Shaping a Minibinder Against an Rrf2 Family Regulator

A helical phenylalanine, wedged in sequence between a lysine and the rest of its helix, offers a greasy aromatic ring amid the charged groups of this site. The target is an Rrf2 family transcriptional regulator from the Cyanobacteriota/Melainabacteria group, and the binder is a 71-residue, three-helix miniprotein. All structures here are computed, so every effect on binding is a prediction, not a measurement.

Target sequence: MKITFKGDYALKAVLDLAMYYDKPQSVDEISKRQDIPYKFLEQILLQLKKGRFVKSLRGRNGGYVLAHKPAQITLGQIVRFVDGPVEPISCAFAAKPSPCNYSGNCVLREVFCDIGKMIAEKVDNITFENLKERQKKNIAKTKKYLDYSI

Starting binder: DSEEDELIDEVWDLMDEVMYMPRENMSDEDYDEFEYLLSRLKHYYDDDEWIELAKRLRRFMKAILARARNQ

Modelled complex:
């Protein structure tokens, strides 16, 4: 699995919206908090809207919100939407009986299929609710220590 | 808009190539310039200046990737 810049920024944007669940956030607000260039984030949010991961709300208090609860959005869903499959090998390599060129090729394919399943299982069991709770704990720890150091 | 979107898409692809370049293949000066240009894009809202910075970043990334290939 290879994370792109766009994938990284998309994950940060979704996590930001999960932290402010149900409270519309502007592109400018997300851009400043997540340190993402405004025009990159604008493109990313439009793509996430097309994927039905976010909604835009019009009006004075408008902005972007998650389209679903953070518990219903997985890390794997966002990564696959932005960057494609998380598996290191293609489904064709894994999905069809390989020609039995020689037993060594079959064994290597099996190993990489198993690794791909492990990666997929991991990212599909991490939700943005999990990530939000981890982030809240990290922020609380940072604030505690910053109060001593100024 | 179509031209801006094409520039942004090319910049995405080049940034990914730079991100996965082995760090030892990039001088400290080139790394600092990459981070500087990306930082400029993060704090900038004038469309004409933003486009020029994005084109400058594109030219810079093409140059460092070309140097890495020729070594």

That phenylalanine is target F40. In the starting model, the binder's I8, V11, W12, M15 and W50 gather around it, while E4 and D47 form salt bridges with neighboring target K39. Helix 1 also runs past target F5, and helix 2 meets the target loop carrying D35 and P37. Each round modifies the baseline, meaning the best design so far. Below, residues belong to the binder unless marked as the target's.

Round 1. Does the E4Q/D5E variant show enhanced predicted affinity over the baseline? Result: No, diminished. In helix 1, E4 lies against target K39 and forms a salt bridge with it, whereas neutral glutamine only grazes that lysine. Position 5 brushes target Q43 with either acid. The missing charge pair is the likelier cause, though the substitutions are not tested apart.

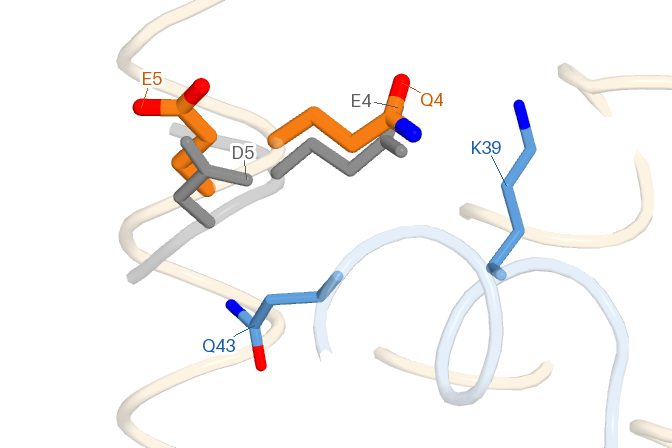
E4Q/D5E beside target K39 and Q43, with old side chains in gray, new ones in orange and target residues in blue. These views use one predicted model apiece and draw its polar contacts as dashes; only those that persist from model to model count as bonds in the text.

Round 2. Does D5V/K42E improve modeled binding? Result: No, it makes binding far worse. The variant has no reliable placement on the target. In the baseline, D5 hardly reaches target Q43, but K42 in helix 2 rests against target P37 and pairs with target D35. Glutamate would set one acid against another, a plausible source of trouble.

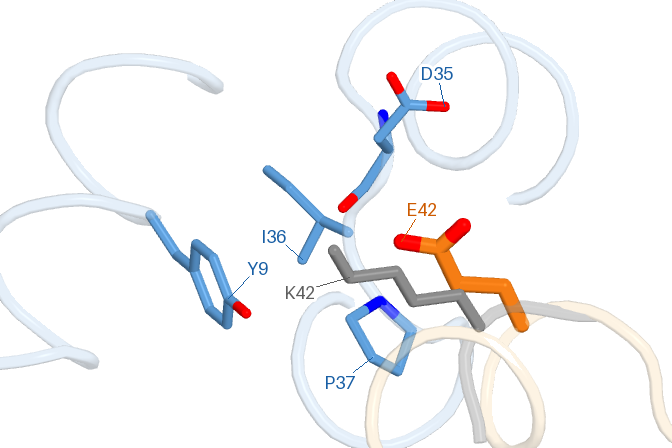
K42E with target Y9, D35, I36 and P37.

Round 3. Is M19T/W50E predicted to damage binding? Result: It isn't; binding improves, and this becomes the baseline. W50 in helix 3 lies across target K39 and F40. Glutamate gives up the ring contact but hydrogen-bonds to the backbone of target Y38 and K39, where exposed amides near the start of a helix plausibly welcome an acid. In helix 1, the smaller T19 keeps target F5 and releases target T4. I8 and I51 now reach target K39, while M15 leaves target F40. The backbone bonds are an attractive explanation, but T19 may contribute.

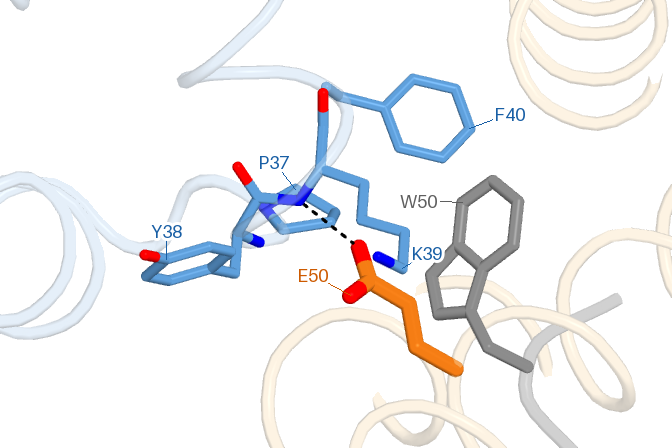
W50E with target P37, Y38, K39 and F40.

Round 4. Does the I8D/K42I variant show higher predicted affinity than the baseline? Result: No, much lower. The model cannot settle on a bound arrangement. I8 in helix 1 normally meets target K39 and F40, and a short, charged aspartate is a poor partner for an aromatic ring. Isoleucine at 42 cannot pair with target D35. Either change could be responsible.

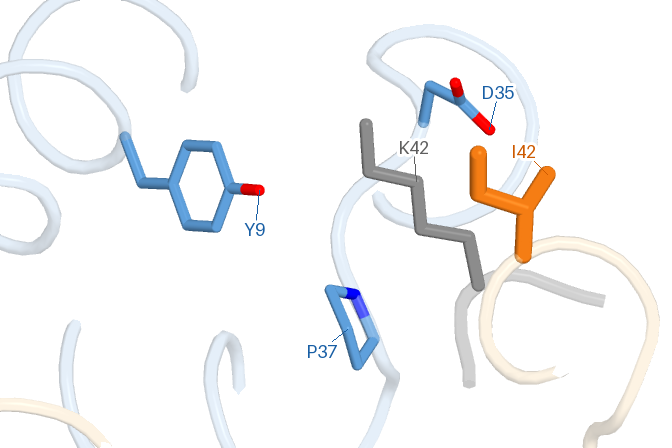
K42I, laid onto the earlier design's pose, with target Y9, D35 and P37.

Round 5. Does D16N/K42A improve predicted binding? Result: No, it makes binding far worse, with no dependable pose. D16 in helix 1 touches target T4 and hydrogen-bonds to the backbone of target F5, a job that neutral asparagine may do less well. Alanine at 42 has neither lysine's reach nor its charge, so both polar attachments are disturbed together.

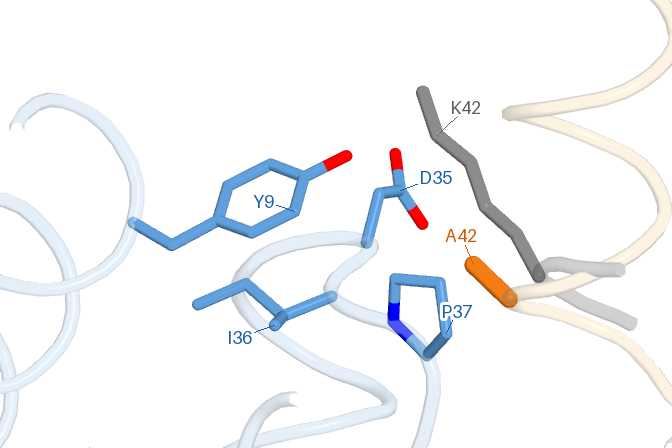
K42A with target Y9, D35, I36 and P37.

Round 6. Does L41H/A54M harm binding in the model? Result: It does; binding suffers greatly. L41 in helix 2 spans target P37 and F40, but the more polar histidine keeps only the proline. In helix 3, methionine extends position 54 from target F40 to K39 as well. M15 regains target F40, and I51 loses target K39. Polarity or crowding beside the phenylalanine may outweigh the added contact.

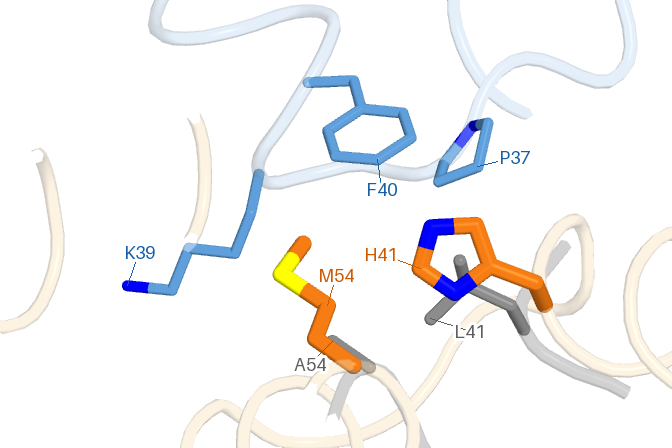
L41H/A54M with target P37, K39 and F40.

Round 7. Does the E4D/M15F variant show enhanced computed affinity over the baseline? Result: No, diminished. Aspartate keeps the charge of E4 but appears too short to hold target K39, and the bridge from D47 to that lysine also disappears. Position 15 in helix 1 touches target F5 as either methionine or phenylalanine. As in round 1, a lower prediction accompanies the loss of the E4 bridge.

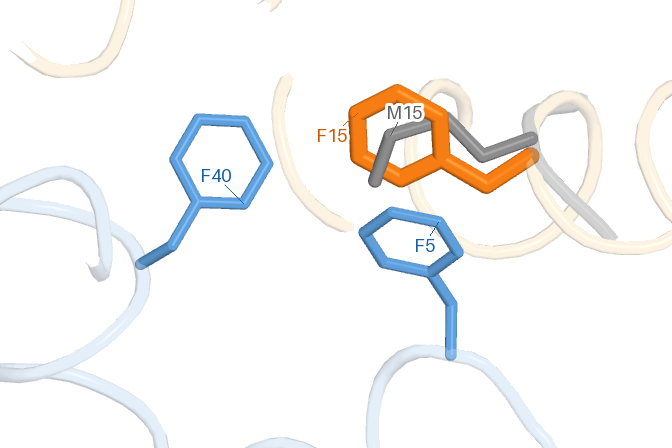
M15F with target F5 and F40.

Round 8. Does D9Y/D47E improve modeled binding? Result: No, it makes binding far worse. D9 in helix 1 hydrogen-bonds to target Q43, whereas tyrosine merely leans on it, although the backbone of D5 picks up a bond to that glutamine. In helix 3, E47 preserves the salt bridge with target K39, but E4 and I51 no longer nestle against the lysine. These shifts may matter, yet they explain so large a drop only partly.

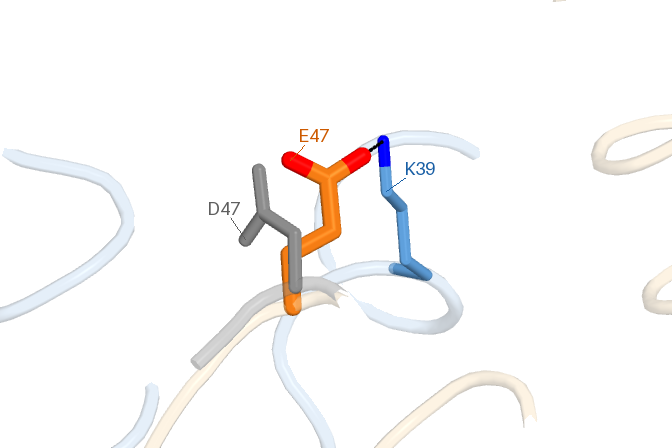
D47E with target K39.

Round 9. Is I8M/Y20F expected to damage binding? Result: It is; binding suffers severely, and no trustworthy pose emerges. Methionine replaces the compact, branched I8 beside target K39 and F40 with a longer, more flexible chain. Further along helix 1, Y20 touches target K2 and hydrogen-bonds to the backbone of target I3, and phenylalanine lacks the hydroxyl for such a bond. Both changes look mild, but either may remove something specific.

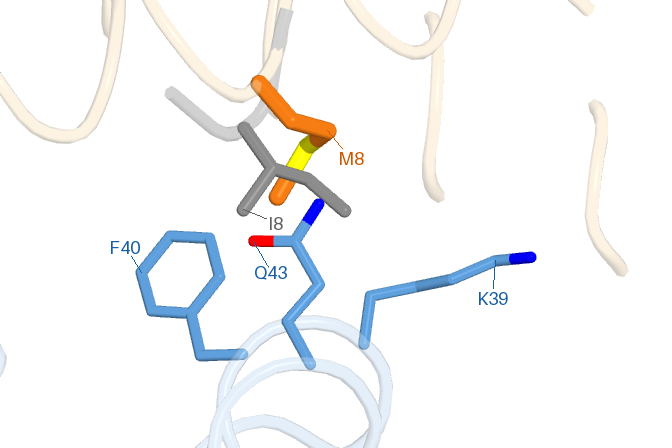
I8M with target K39, F40 and Q43.

Round 10. Does the L38M/E50D variant show greater predicted affinity than the baseline? Result: No, lower. Position 38 in helix 2 meets target F5 either way. The shorter D50, however, only skims target Y38 and K39 and loses the backbone hydrogen bonds, while E4 and I51 loosen around target K39. This suggests that an acid here needs glutamate's length.

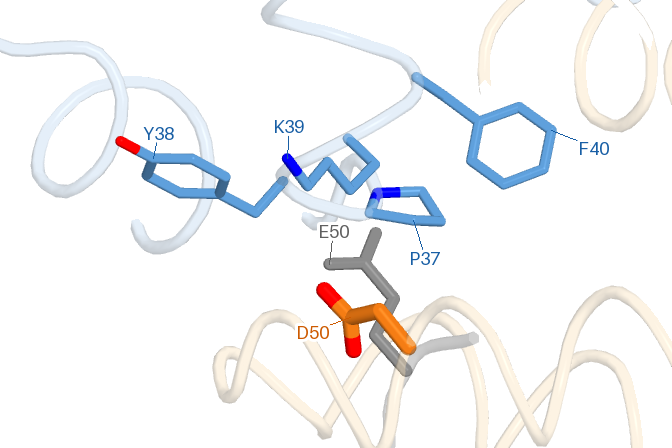
E50D with target P37, Y38, K39 and F40.

Round 11. Does Y44F/D47S improve predicted binding? Result: No, it makes binding worse. Y44, in the loop after helix 2, touches target Y38, but phenylalanine makes no lasting contact. Serine at 47 exchanges the salt bridge with target K39 for a hydrogen bond, which lacks the pull of an opposite charge. This pair alone cannot show which loss counts.

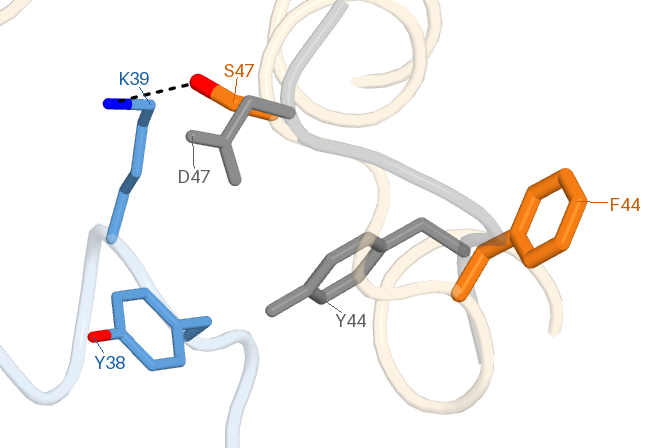
Y44F/D47S with target Y38 and K39.

Round 12. Does Y45K/I51M impair modeled binding? Result: It doesn't; binding improves, and both substitutions are carried forward. Loop position 45 has no steady partner in either model, and position 51 in helix 3 lies against target K39 before and after. D47 even loses its salt bridge to that lysine, so the bridge seems not to be essential. The contacts do not explain the gain.

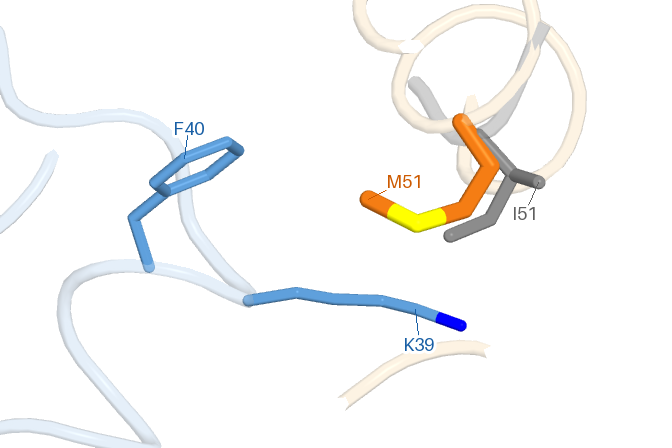
I51M with target K39 and F40.

Round 13. Does the W12F/Y44F variant show enhanced predicted affinity over the baseline? Result: Yes, enhanced, making it the new baseline. W12 in helix 1 nests among target F5, K6, Y9, F40 and I44. Phenylalanine keeps all of these and gives up a hydrogen bond to target Q43. Salt bridges appear from D9 to target K6 and from K42 to target D35, and the D5 backbone bonds to target Q43, though E4 sits less snugly on target K39. F44 again loses target Y38. The smaller ring at 12 may let the surfaces settle together, but it is not tested alone.

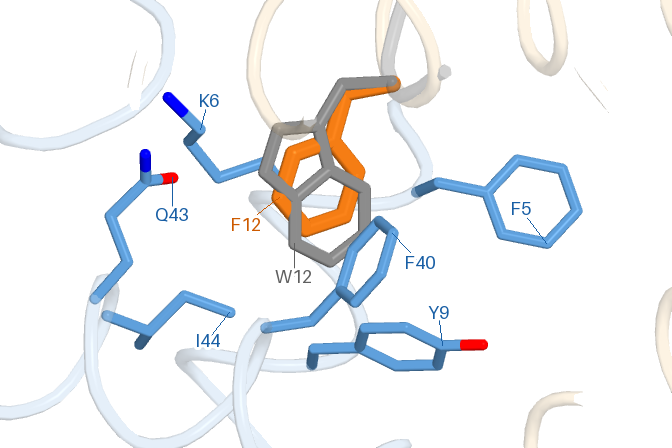
W12F with target F5, K6, Y9, F40, Q43 and I44.

Round 14. Does Y20Q/K42Y improve computed binding? Result: No, it makes binding worse. Q20 still touches target K2 but loses the bond to the backbone of target I3. Y42 stays against target D35 and P37 and adds a hydrogen bond to target Y9, yet cannot form lysine's salt bridge. K45 also drifts from target K32, which it touches in the baseline. The new bond apparently fails to repay these losses.

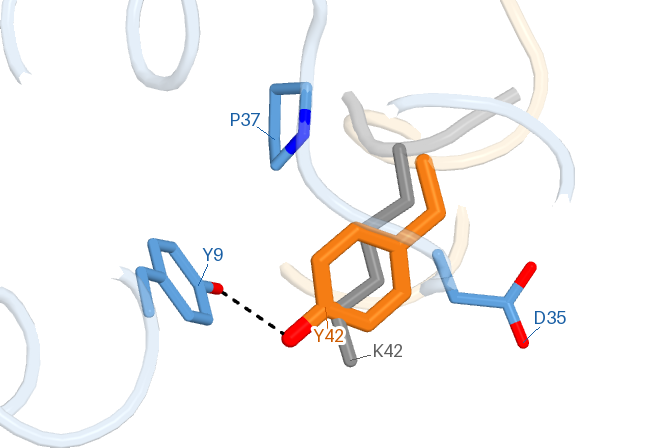
K42Y with target Y9, D35 and P37.

Round 15. Is I8W/K45W predicted to damage binding? Result: It is; binding suffers badly, leaving no credible pose. I8 fits among target K39, F40 and Q43, where tryptophan may be too bulky. Replacing K45 removes a like-charge encounter with target K32, but adds another large ring.

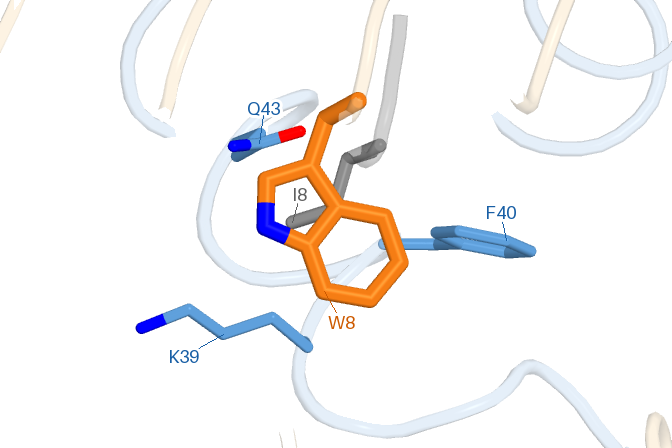
I8W with target K39, F40 and Q43.

Round 16. Does the I8W/K45S variant show enhanced modeled affinity over the baseline? Result: No, greatly diminished. The placement is uncertain even with a small serine at 45, so bulk in the loop is not the common problem. Suspicion falls on tryptophan crowding target F40, although both variants also lack K45.

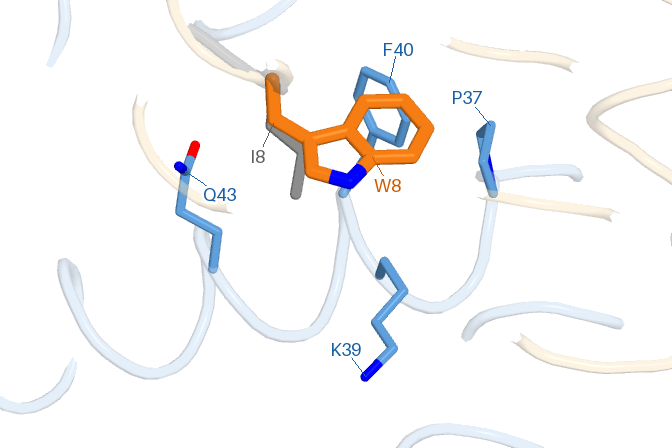
I8W, laid onto the earlier design's pose, with target P37, K39, F40 and Q43.

Round 17. Does D5N/L41M improve predicted binding? Result: No, it makes binding far worse. N5 keeps the backbone hydrogen bond to target Q43, and M41 touches target P37 and F40 just as leucine does. Side-chain shape or the lost charge could matter, but the contacts offer no explanation.

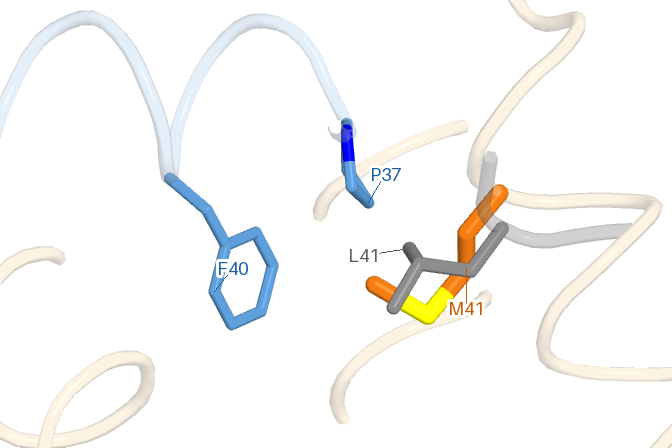
L41M with target P37 and F40.

Round 18. Does L41V/E50F damage binding in the model? Result: It does; binding suffers. V41 still reaches target P37 and F40. F50 lies against target K39 and F40, much like the original tryptophan, and cannot make glutamate's backbone bonds. E4 and F44 move against target K39 as D47 and M51 leave it, E4 nears the like-charged target E42, and K45 slips off target K32. The outcome again fits a preference for glutamate at 50, though valine may share the blame.

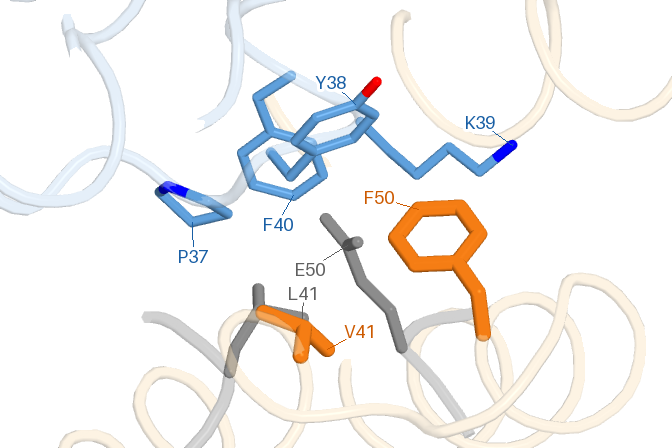
L41V/E50F with target P37, Y38, K39 and F40.

Round 19. Does the F44L/I64A variant show higher predicted affinity than the baseline? Result: Yes, higher, and it becomes the baseline. Neither loop position 44 nor position 64 in helix 3 steadily touches the target, before or after. K45, however, stops resting on target K32 and forms a salt bridge with target D28. The smaller side chains may act indirectly, by letting the loop shift.

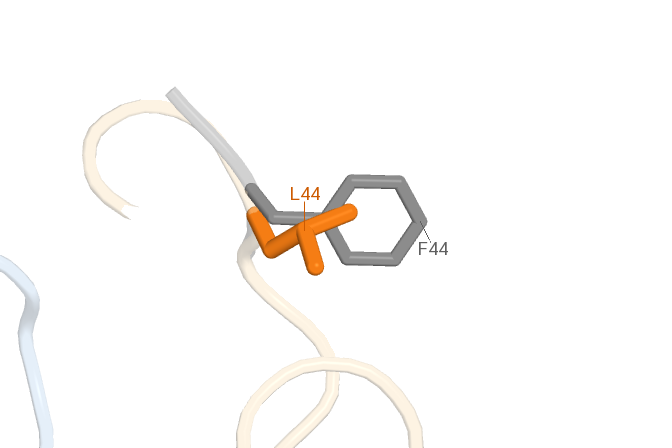
F44L, with no target residue close enough to be drawn.

The round 19 design is the best overall, carrying W12F/M19T/Y44L/Y45K/W50E/I51M/I64A. Its interface is modeled with confidence, and its predicted binding is far better than that of the start.

Final binder: DSEEDELIDEVFDLMDEVTYMPRENMSDEDYDEFEYLLSRLKHLKDDDEEMELAKRLRRFMKAALARARNQ

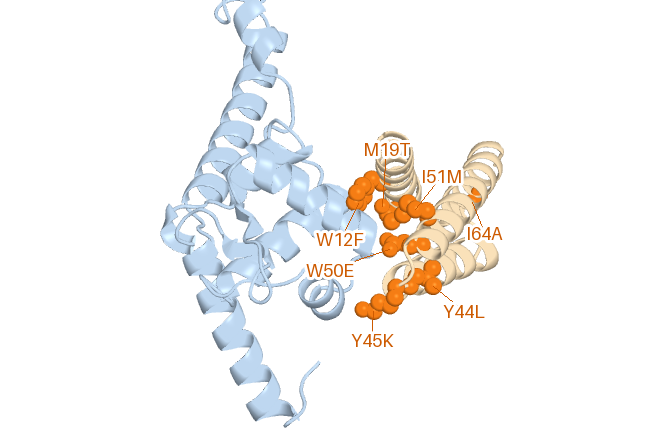
The whole final complex, with the target in pale blue, the binder in pale orange and side chains that differ from the start as orange spheres.

What does this target want from a binder? The predictions favor a closely fitted hydrophobic center. F12 nests among target F5, K6, Y9, F40 and I44, while I8, V11, L41 and A54 surround target F40, and M15, T19 and L38 cover target F5.

Around that center, they favor polar side chains with the right charge and reach. E50 bonds to the backbone of target Y38 and K39, D16 to that of target F5, and Y20 to that of target I3. The acids E4 and D47 pair with target K39, and D9 with target K6 and Q43. The lysines K42 and K45 meet target D35 and D28, respectively.

The predictions argue against shortening E4 or E50, returning an aromatic ring to position 50, removing the positive charge at 42, and replacing I8, Y20 or L41, even with similar residues. Because substitutions are always tested in pairs, these preferences are inferences, best supported where several variants agree.